# Fitting a minibinder to polynucleotide kinase

This site on polynucleotide kinase poses a problem of mixed chemistry. Aromatic rings and prolines offer nonpolar surface, but they lie among acidic side chains and backbone groups that need water or another polar partner. A binder has to cover the first kind of surface without stranding the second.

The target sequence is: MDINRSVKENDAVMFDIDDTLISSRDKKVIEPVYNIYKSVKEKGYKIVIITARPGFQENIEWTERQLREINVQYDVLVFTPPENKGKFKRNSNYNYILSVGDMDTDLTDSVYSIKISM

The starting minibinder, 92 residues long, is: QNEYVKKAGESSSEDSREAEFLSDKEQFEWWKKMFEKIKNSGDEKLLKKAKGQLYMAQFKLRQLVGEDYDVNVDFGDNIKFDSLEEVIKYYN

Predicted complex (target, then binder):
Amino acid sequence: MDINRSVKENDAVMFDIDDTLISSRDKKVIEPVYNIYKSVKEKGYKIVIITARPGFQENIEWTERQLREINVQYDVLVFTPPENKGKFKRNSNYNYILSVGDMDTDLTDSVYSIKISM
Amino acid sequence: QNEYVKKAGESSSEDSREAEFLSDKEQFEWWKKMFEKIKNSGDEKLLKKAKGQLYMAQFKLRQLVGEDYDVNVDFGDNIKFDSLEEVIKYYN
Repeated sequence: MDINRSVKENDAVMFDIDDTLISSRDKKVIEPVYNIYKSVKEKGYKIVIITARPGFQENIEWTERQLREINVQYDVLVFTPPENKGKFKRNSNYNYILSVGDMDTDLTDSVYSIKISM
Repeated sequence: QNEYVKKAGESSSEDSREAEFLSDKEQFEWWKKMFEKIKNSGDEKLLKKAKGQLYMAQFKLRQLVGEDYDVNVDFGDNIKFDSLEEVIKYYN
């Protein structure tokens, strides 16, 4: 974890799911990203997961179970189109200090970003 | 609109089938629009991701209202799914 600052109330870290926390190829946790998640959660950041998965009820419930099974806890889980991820962050009361994702639409409206490749 | 936000410990209340259909239809239309926007872009990773999301959204709509939607998309696979759960499992 490369952030050197005190954690303030409402400081948040955003994570995408597919090809960020979980590989879409083999459905396994991407361990380097999971380690980032654990580090920032231990430091007291709010955890916001923002996914472009379709937000119908069964997919939400599946996604919630999937995240529980890999021991990922979050303060907010958001289903929104890729192009609206930045808008959600701008309209939030959180201060997004770090955003972690595999697409450029994940990485906007954040003090720092980590792009996950491959 | 086409967003769904769930805070920790919060659960959504299901009201009516009509309200559910309108929400799911908006998700499908969004993914259809996204697919049309990128289908000729040359970004194969984004295209593959968009196809999967569009397929899930379409399958949900067909189950919900029994409609045939004319989706002019080559999904590439001739895989048949017996349930929405199988579709979600395959694409998620």

All structures and binding effects described here come from computation, and none from measurement.

In the starting model, the binder's first helix lies against two proline-bearing stretches of the target, around P54 and P82. Helix 2 reaches from target D102 to F56, helix 3 covers target F56, E58 and W62, and a short N-terminal strand pairs with the backbone of target L77. Each mutant is compared with the parent, meaning the best design up to that point. Substitutions are always in the binder.

## Helix 3 and the N-terminal segment

L84D greatly reduces predicted binding. In the parent, this helix 3 leucine rests against target F56 and E58, whereas the mutant cannot be placed reliably on the target. Aspartate probably carries two costs here, taking nonpolar surface away from the phenyl ring and setting a negative charge beside a glutamate. Leucine stays.

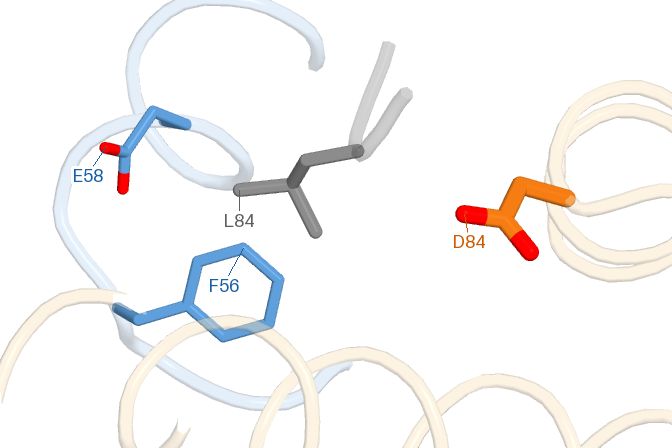
L84D is laid onto the parent's pose beside target F56 and E58, with the old side chain gray, the new one orange and target residues blue. Only one of the repeated predictions is pictured each time, with dashes for its possible hydrogen bonds; the text follows the consensus of the predictions, so the two can differ.

A8V leaves predicted binding essentially unchanged. The alanine, in a loop following the binder's strand, has no consistent partner, and valine only grazes target F79. The extra methyl groups seem to bury too little surface to matter, and the substitution is not kept.

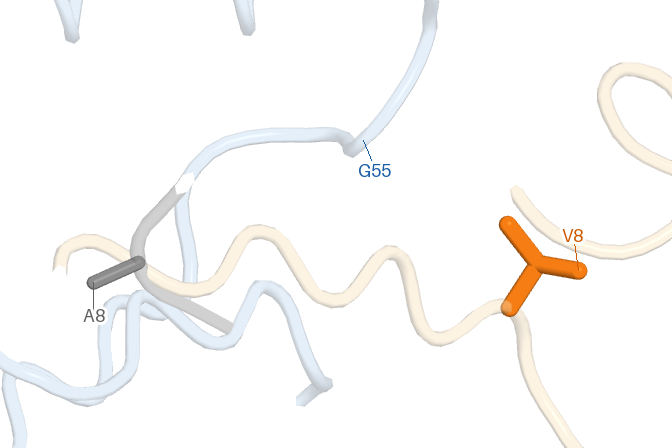
A8V is shown with target G55, the parent laid onto the mutant's pose.

I88S is a much poorer predicted binder. The helix 3 isoleucine spans target F56, E58 and W62, and with serine no dependable binding mode emerges. A small hydroxyl side chain presumably cannot fill the space that a branched hydrocarbon occupies against two aromatic rings. The parent is retained.

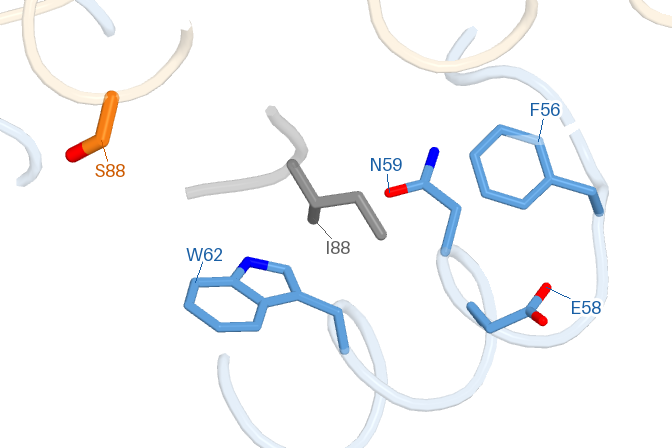
I88S is laid onto the parent's pose among target F56, E58, N59 and W62.

With M56V+I88H, predicted affinity decreases sharply. Binder M56, in helix 2, ordinarily lies on target P54 and F56, so both substitutions alter the cover around the same phenylalanine. Valine has less reach than methionine, and histidine is flatter and more polar than isoleucine. The mutant's placement is uncertain and either change could be responsible; neither is kept.

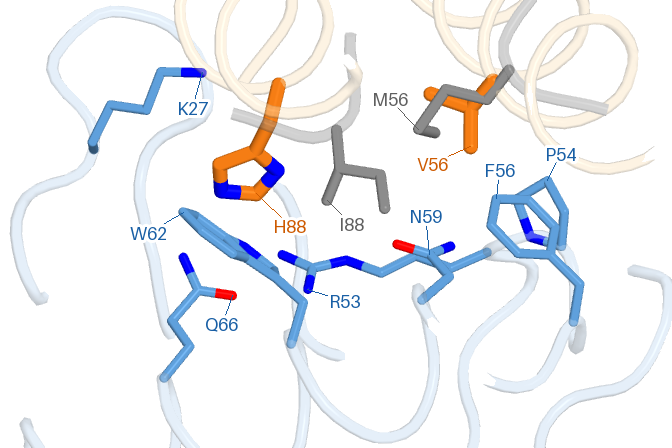
M56V+I88H is laid onto the parent's pose near target P54, F56, N59 and W62.

E3V+I88N is predicted to diminish binding. Binder E3, in the N-terminal loop, has no steady contact in the parent, while asparagine puts a polar amide where I88 meets the target's aromatic rings. That makes position 88 the likelier cause, although the pair does not isolate it and yields no trustworthy complex. Both substitutions are dropped.

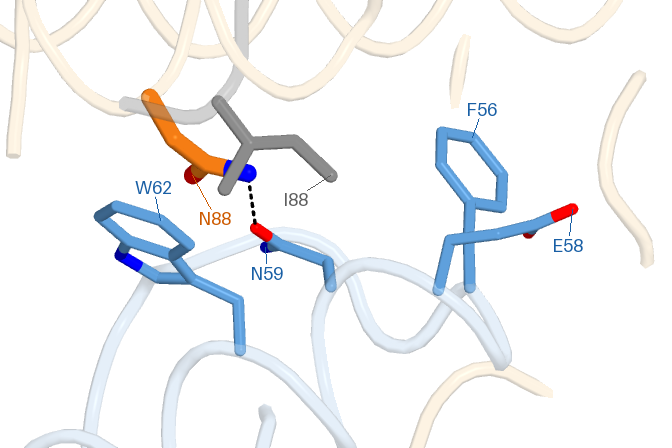
I88N is shown with target F56, E58, N59 and W62.

Predicted binding is far weaker for Y4E+I88R. Binder Y4, on the strand, lightly brushes target L77, V78 and F79, so the pair brings charge to two largely nonpolar contacts. Arginine might in principle pair with target E58, but no reliable arrangement supports that idea. Lost hydrophobic contact at either position could explain the result, and the parent stands.

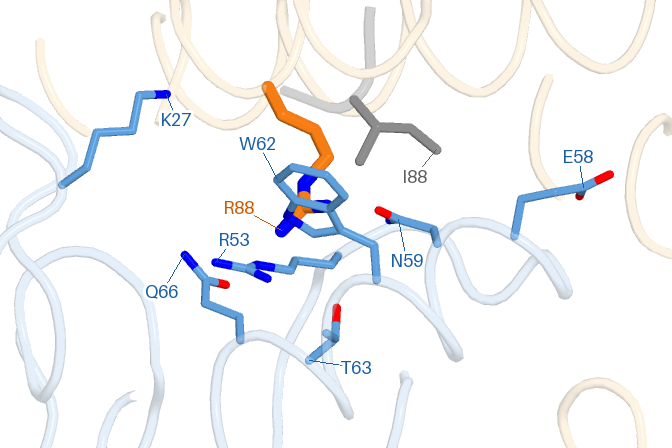
I88R is laid onto the parent's pose near target R53, E58, N59 and W62.

K60T+Y91A reduces predicted binding. In helix 2 of the parent, K60 lies against target F56 and forms a salt bridge with E58, while binder Y91 in helix 3 just reaches target K27. Lysine suits such a mixed surface because its charge sits at the end of a hydrocarbon chain. Threonine probably fills neither role, but the mutant's geometry is unresolved and the missing tyrosine may also count. The pair is set aside.

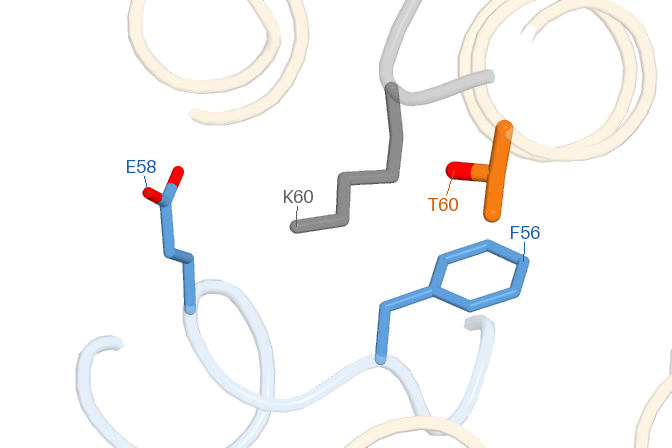
K60T is shown beside target F56 and E58.

## Helix 2 and the C-terminal end

K49Y causes a large decrease in predicted affinity. This helix 2 lysine forms a salt bridge with target D102 in the parent, and the mutant finds no convincing position. The likely explanation is that tyrosine removes a complementary charge and substitutes a rigid ring for a flexible chain. Lysine is retained.

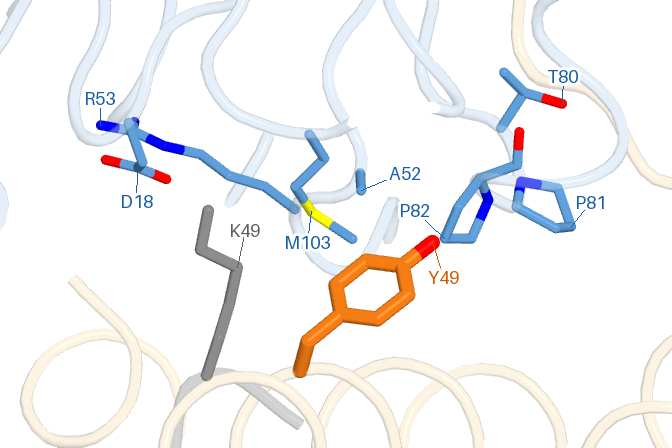
K49Y is shown with target residues including D18, R53, P82 and M103.

I88W is a poorer predicted binder than the parent. Tryptophan offers ample nonpolar surface for target F56 and W62, yet isoleucine's defined contacts give way to an uncertain complex. This suggests that shape matters as well as hydrophobicity, with the broad indole fitting less well. Isoleucine stays.

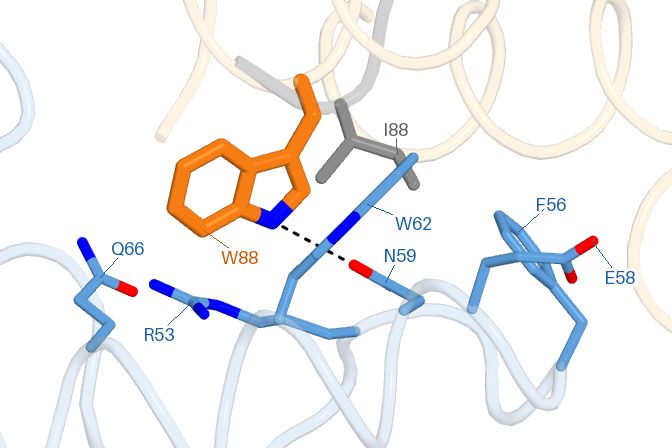
I88W is shown among target F56, E58, N59 and W62.

L46F+Y90A is predicted to diminish binding severely. In the parent, L46 of helix 2 touches target M103, and Y90 of helix 3 hydrogen-bonds through its backbone to target K27. Phenylalanine may crowd the methionine. Alanine could still make the backbone bond, though losing the ring may unsettle the helix. With no reliable mutant structure these possibilities remain open, and neither substitution is kept.

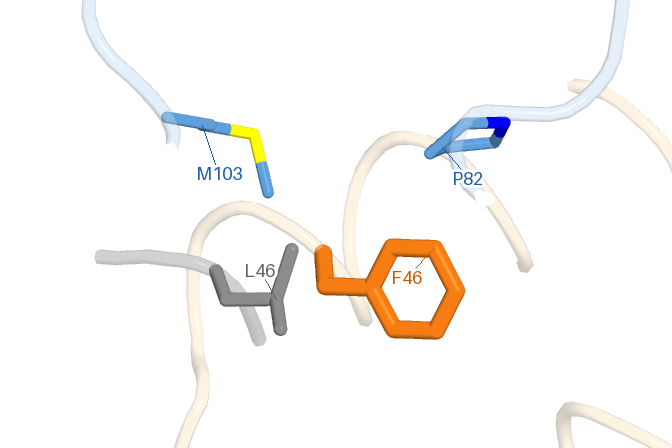
L46F is shown beside target P82 and M103.

For A8Q+Y91D, predicted binding is much weaker. Binder A8 has no regular partner, binder Y91 only skims target K27, and the mutant cannot be positioned with confidence. The contacts do not explain so large a loss, although the tyrosine might support the binder's own fold. The starting design remains the parent.

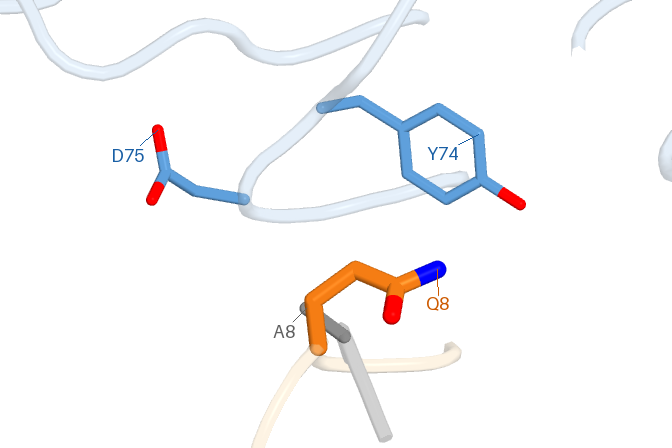
A8Q is shown with target Y74 and D75.

## Around target F56 and the strand edge

D24V greatly improves predicted binding. The helix 1 aspartate makes only glancing contact with target F56, whereas valine packs against the ring, plausibly because a hydrocarbon is much easier to bury there than a carboxylate.

The binder also shifts. Its E20 now meets target F56 and hydrogen-bonds to the backbone of Q57, and its E26 settles against target P81. In exchange, binder M34 leaves target P82, binder K37 loses its salt bridge to target E83, and binder Y90 loses its backbone bond to target K27. One substitution can thus redistribute contacts across an interface. This mutant becomes the parent.

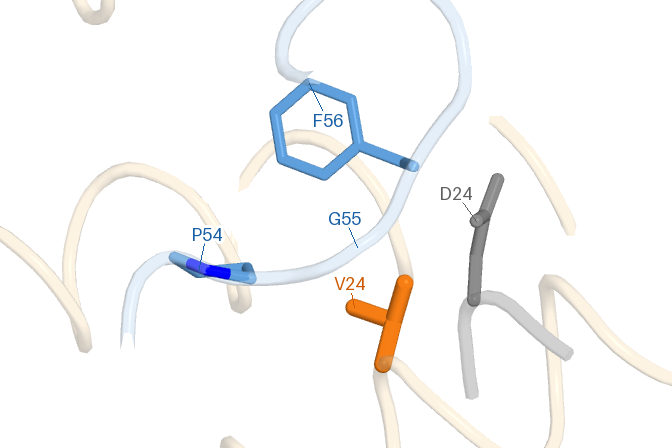
D24V is shown beside target P54, G55 and F56.

I88Q decreases predicted affinity. Glutamine still touches target W62 and adds hydrogen bonds to N59 and the backbone of E58, but gives up isoleucine's packing against F56 and E58. Elsewhere, binder Y90 regains its bond to target K27 and binder A57 parts from target P54. The new hydrogen bonds, which replace bonds to water, apparently do not repay the lost packing. Isoleucine is kept.

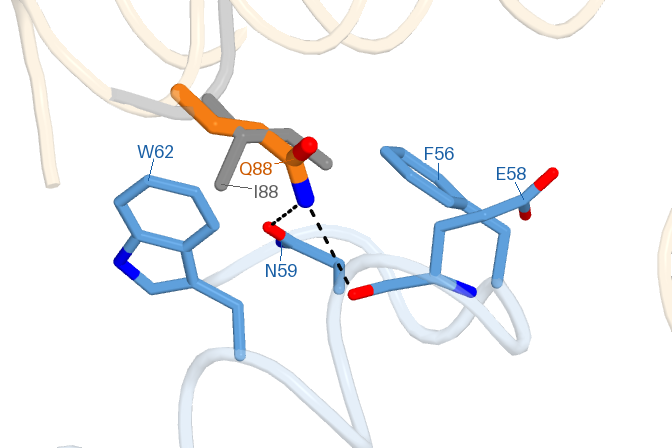
I88Q is shown among target F56, E58, N59 and W62.

With K7N, predicted binding is about the same. The strand lysine lightly touches target D75, and asparagine is similarly loose against D75 and V76. The bond from binder Y90 to target K27 reappears without evident benefit. Neither side chain seems much engaged, and the parent is unchanged.

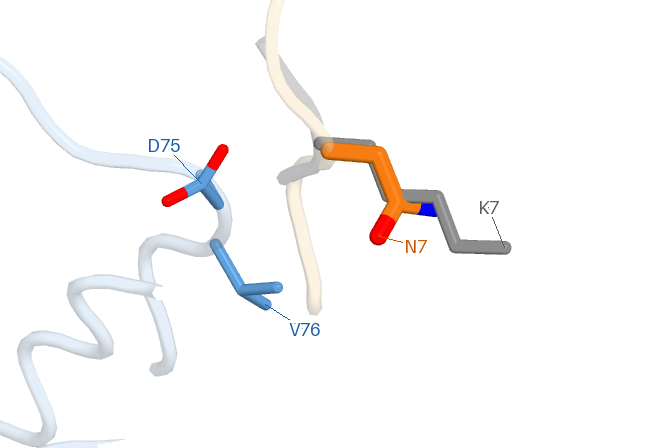
K7N is shown next to target D75 and V76.

E20A+A57I weakens predicted binding. Alanine in helix 1 loses the glutamate's contact with target F56 and its hydrogen bond to the Q57 backbone, while the larger isoleucine in helix 2 finds only the existing partner, target P54. Binder W31 also loses its bond to the backbone of target A52. Removing a negative charge near target E58 and gaining contacts through binder E3, I88 and Y90 apparently fail to compensate. Either substitution may be at fault, and both are dropped.

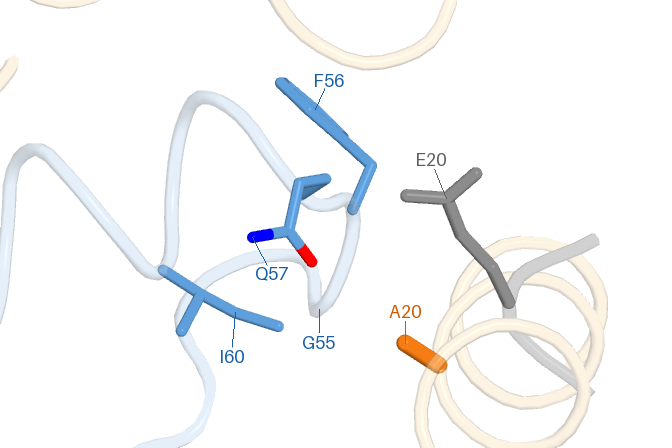
E20A is shown with target G55, F56, Q57 and I60.

## The target's aspartate loop and the rim of the site

K48R+Q53Y is predicted to boost binding. Both positions lie in helix 2. Arginine turns a faint contact with target S24 into a hydrogen bond to its backbone. Where glutamine rests on target P54 alone, tyrosine lies against D18, A52, R53 and P54 and hydrogen-bonds to D18. A ring tipped with a hydroxyl seems well matched to this partly polar surface, though the two contributions cannot be separated.

Binder W31 also gains contact with target M103, as does binder K49 with target D18, and a backbone bond to target K27 passes from binder Y91 to K89. Both substitutions join D24V in the parent.

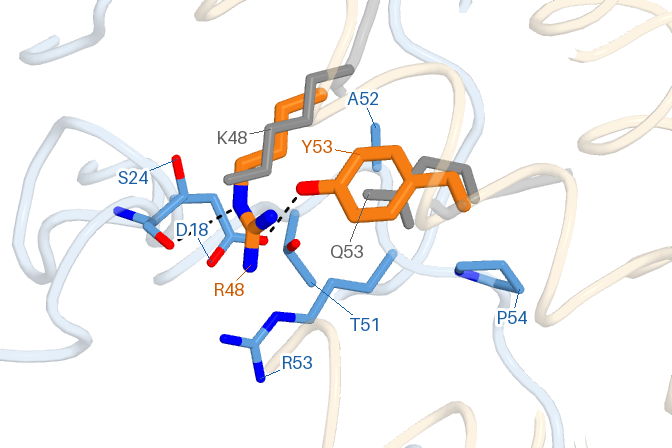
K48R+Q53Y is shown with target D18, S24, A52, R53 and P54.

K89R has little effect on predicted affinity. At this helix 3 position, arginine reproduces both the packing against target W62 and the backbone bond to target K27, as one long cationic side chain might when replacing another. Binder Q27 loses a contact with target T80, and the substitution is not carried forward.

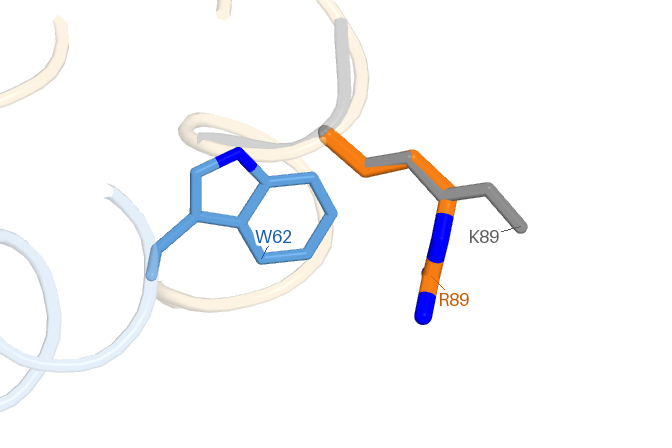
K89R is shown beside target W62.

D15M+S23V is a better predicted binder. Neither original residue touches the target consistently. Valine in helix 1 now sits against target G55, whose lack of a side chain allows close approach, and the loop methionine hydrogen-bonds through its backbone to target Q57. That bond needs no particular side chain, so methionine may act by changing how the loop lies.

Binder E3 gains contact with target F88 and binder Q27 bonds to the backbone of target T80, while binder W30 and W31 lose hydrogen bonds to target E83 and A52, respectively. The credit belongs to the pair, which enters the parent.

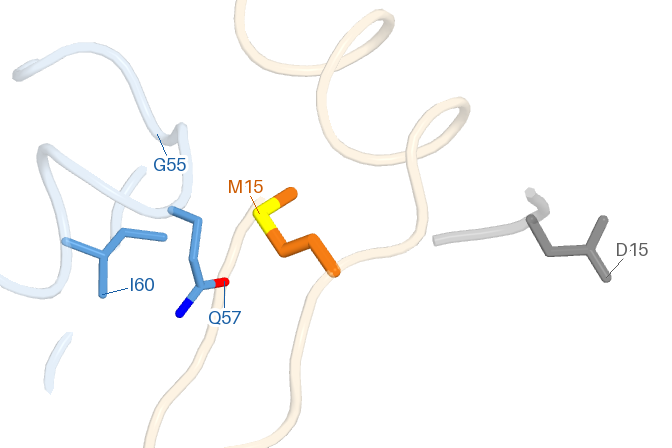
D15M is shown with target G55, Q57 and I60, the parent laid onto the mutant's pose.

Q1N+K89E leaves predicted binding roughly unchanged. At the binder's N terminus, asparagine keeps glutamine's contact with target K87 and adds a hydrogen bond to it, but no longer packs against target N84. Glutamate at binder position 89 preserves the lysine's contacts and adds a hydrogen bond to target W62, while binder E3 slips off target F88. The gains and losses may be small or may cancel, and the parent is retained.

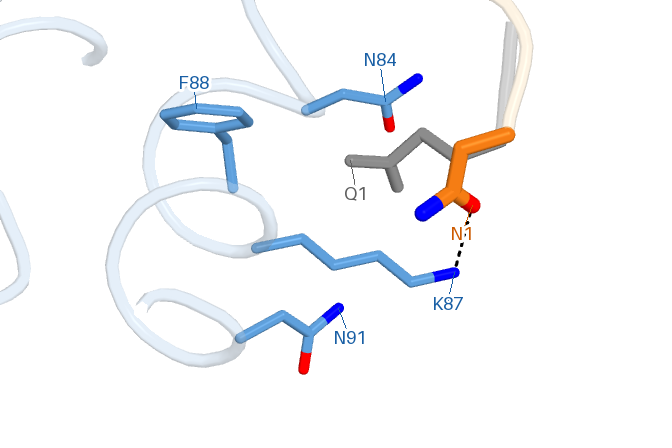
Q1N is shown with target N84, K87, F88 and N91.

## The interface as a whole

The best design of the series carries D15M+S23V+D24V+K48R+Q53Y. Its predicted binding is far stronger than that of the starting design, and its interface is modelled with confidence.

Its sequence is: QNEYVKKAGESSSEMSREAEFLVVKEQFEWWKKMFEKIKNSGDEKLLRKAKGYLYMAQFKLRQLVGEDYDVNVDFGDNIKFDSLEEVIKYYN

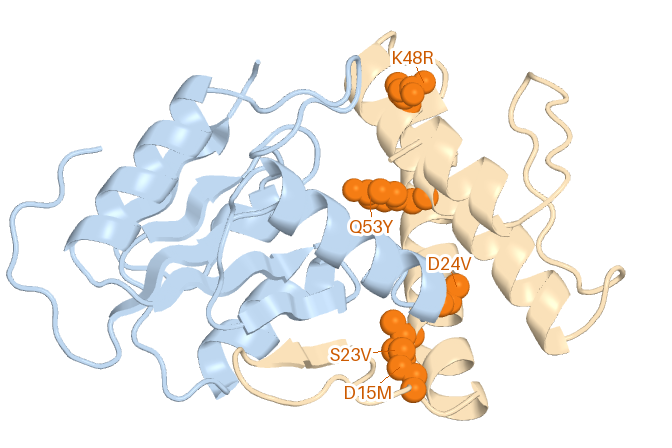
The final complex is shown with the target pale blue, the binder pale orange and the side chains that differ from the start as orange spheres.

Above all, the predictions favor well-fitted nonpolar cover for target F56 and its neighbors P54 and W62. Binder V24, L84 and I88 have the clearest support from single substitutions, and M56 and K60 complete that cover in the model. Medium-sized aliphatic side chains appear to suit it, and every mutant that replaces I88, whether with a small, polar, charged or bulky residue, is a poorer predicted binder.

Where the target is acidic, the predictions favor complementary polar groups: lysine at binder position 49 for target D16 and D102 and, on evidence from paired substitutions, lysine at 60 for target E58 and tyrosine at 53 for target D18. Binder R48 is favored together with Y53, and M15 together with V23. Backbone hydrogen bonds secure the edges in the model, where binder positions 1, 7, 8 and 89 each accept at least one substitution with little predicted effect.

The changes to avoid, by these predictions, are aspartate at binder positions 24 and 84, loss of the lysine at 49, and trading the close packing at 88 for extra bulk or extra hydrogen bonds.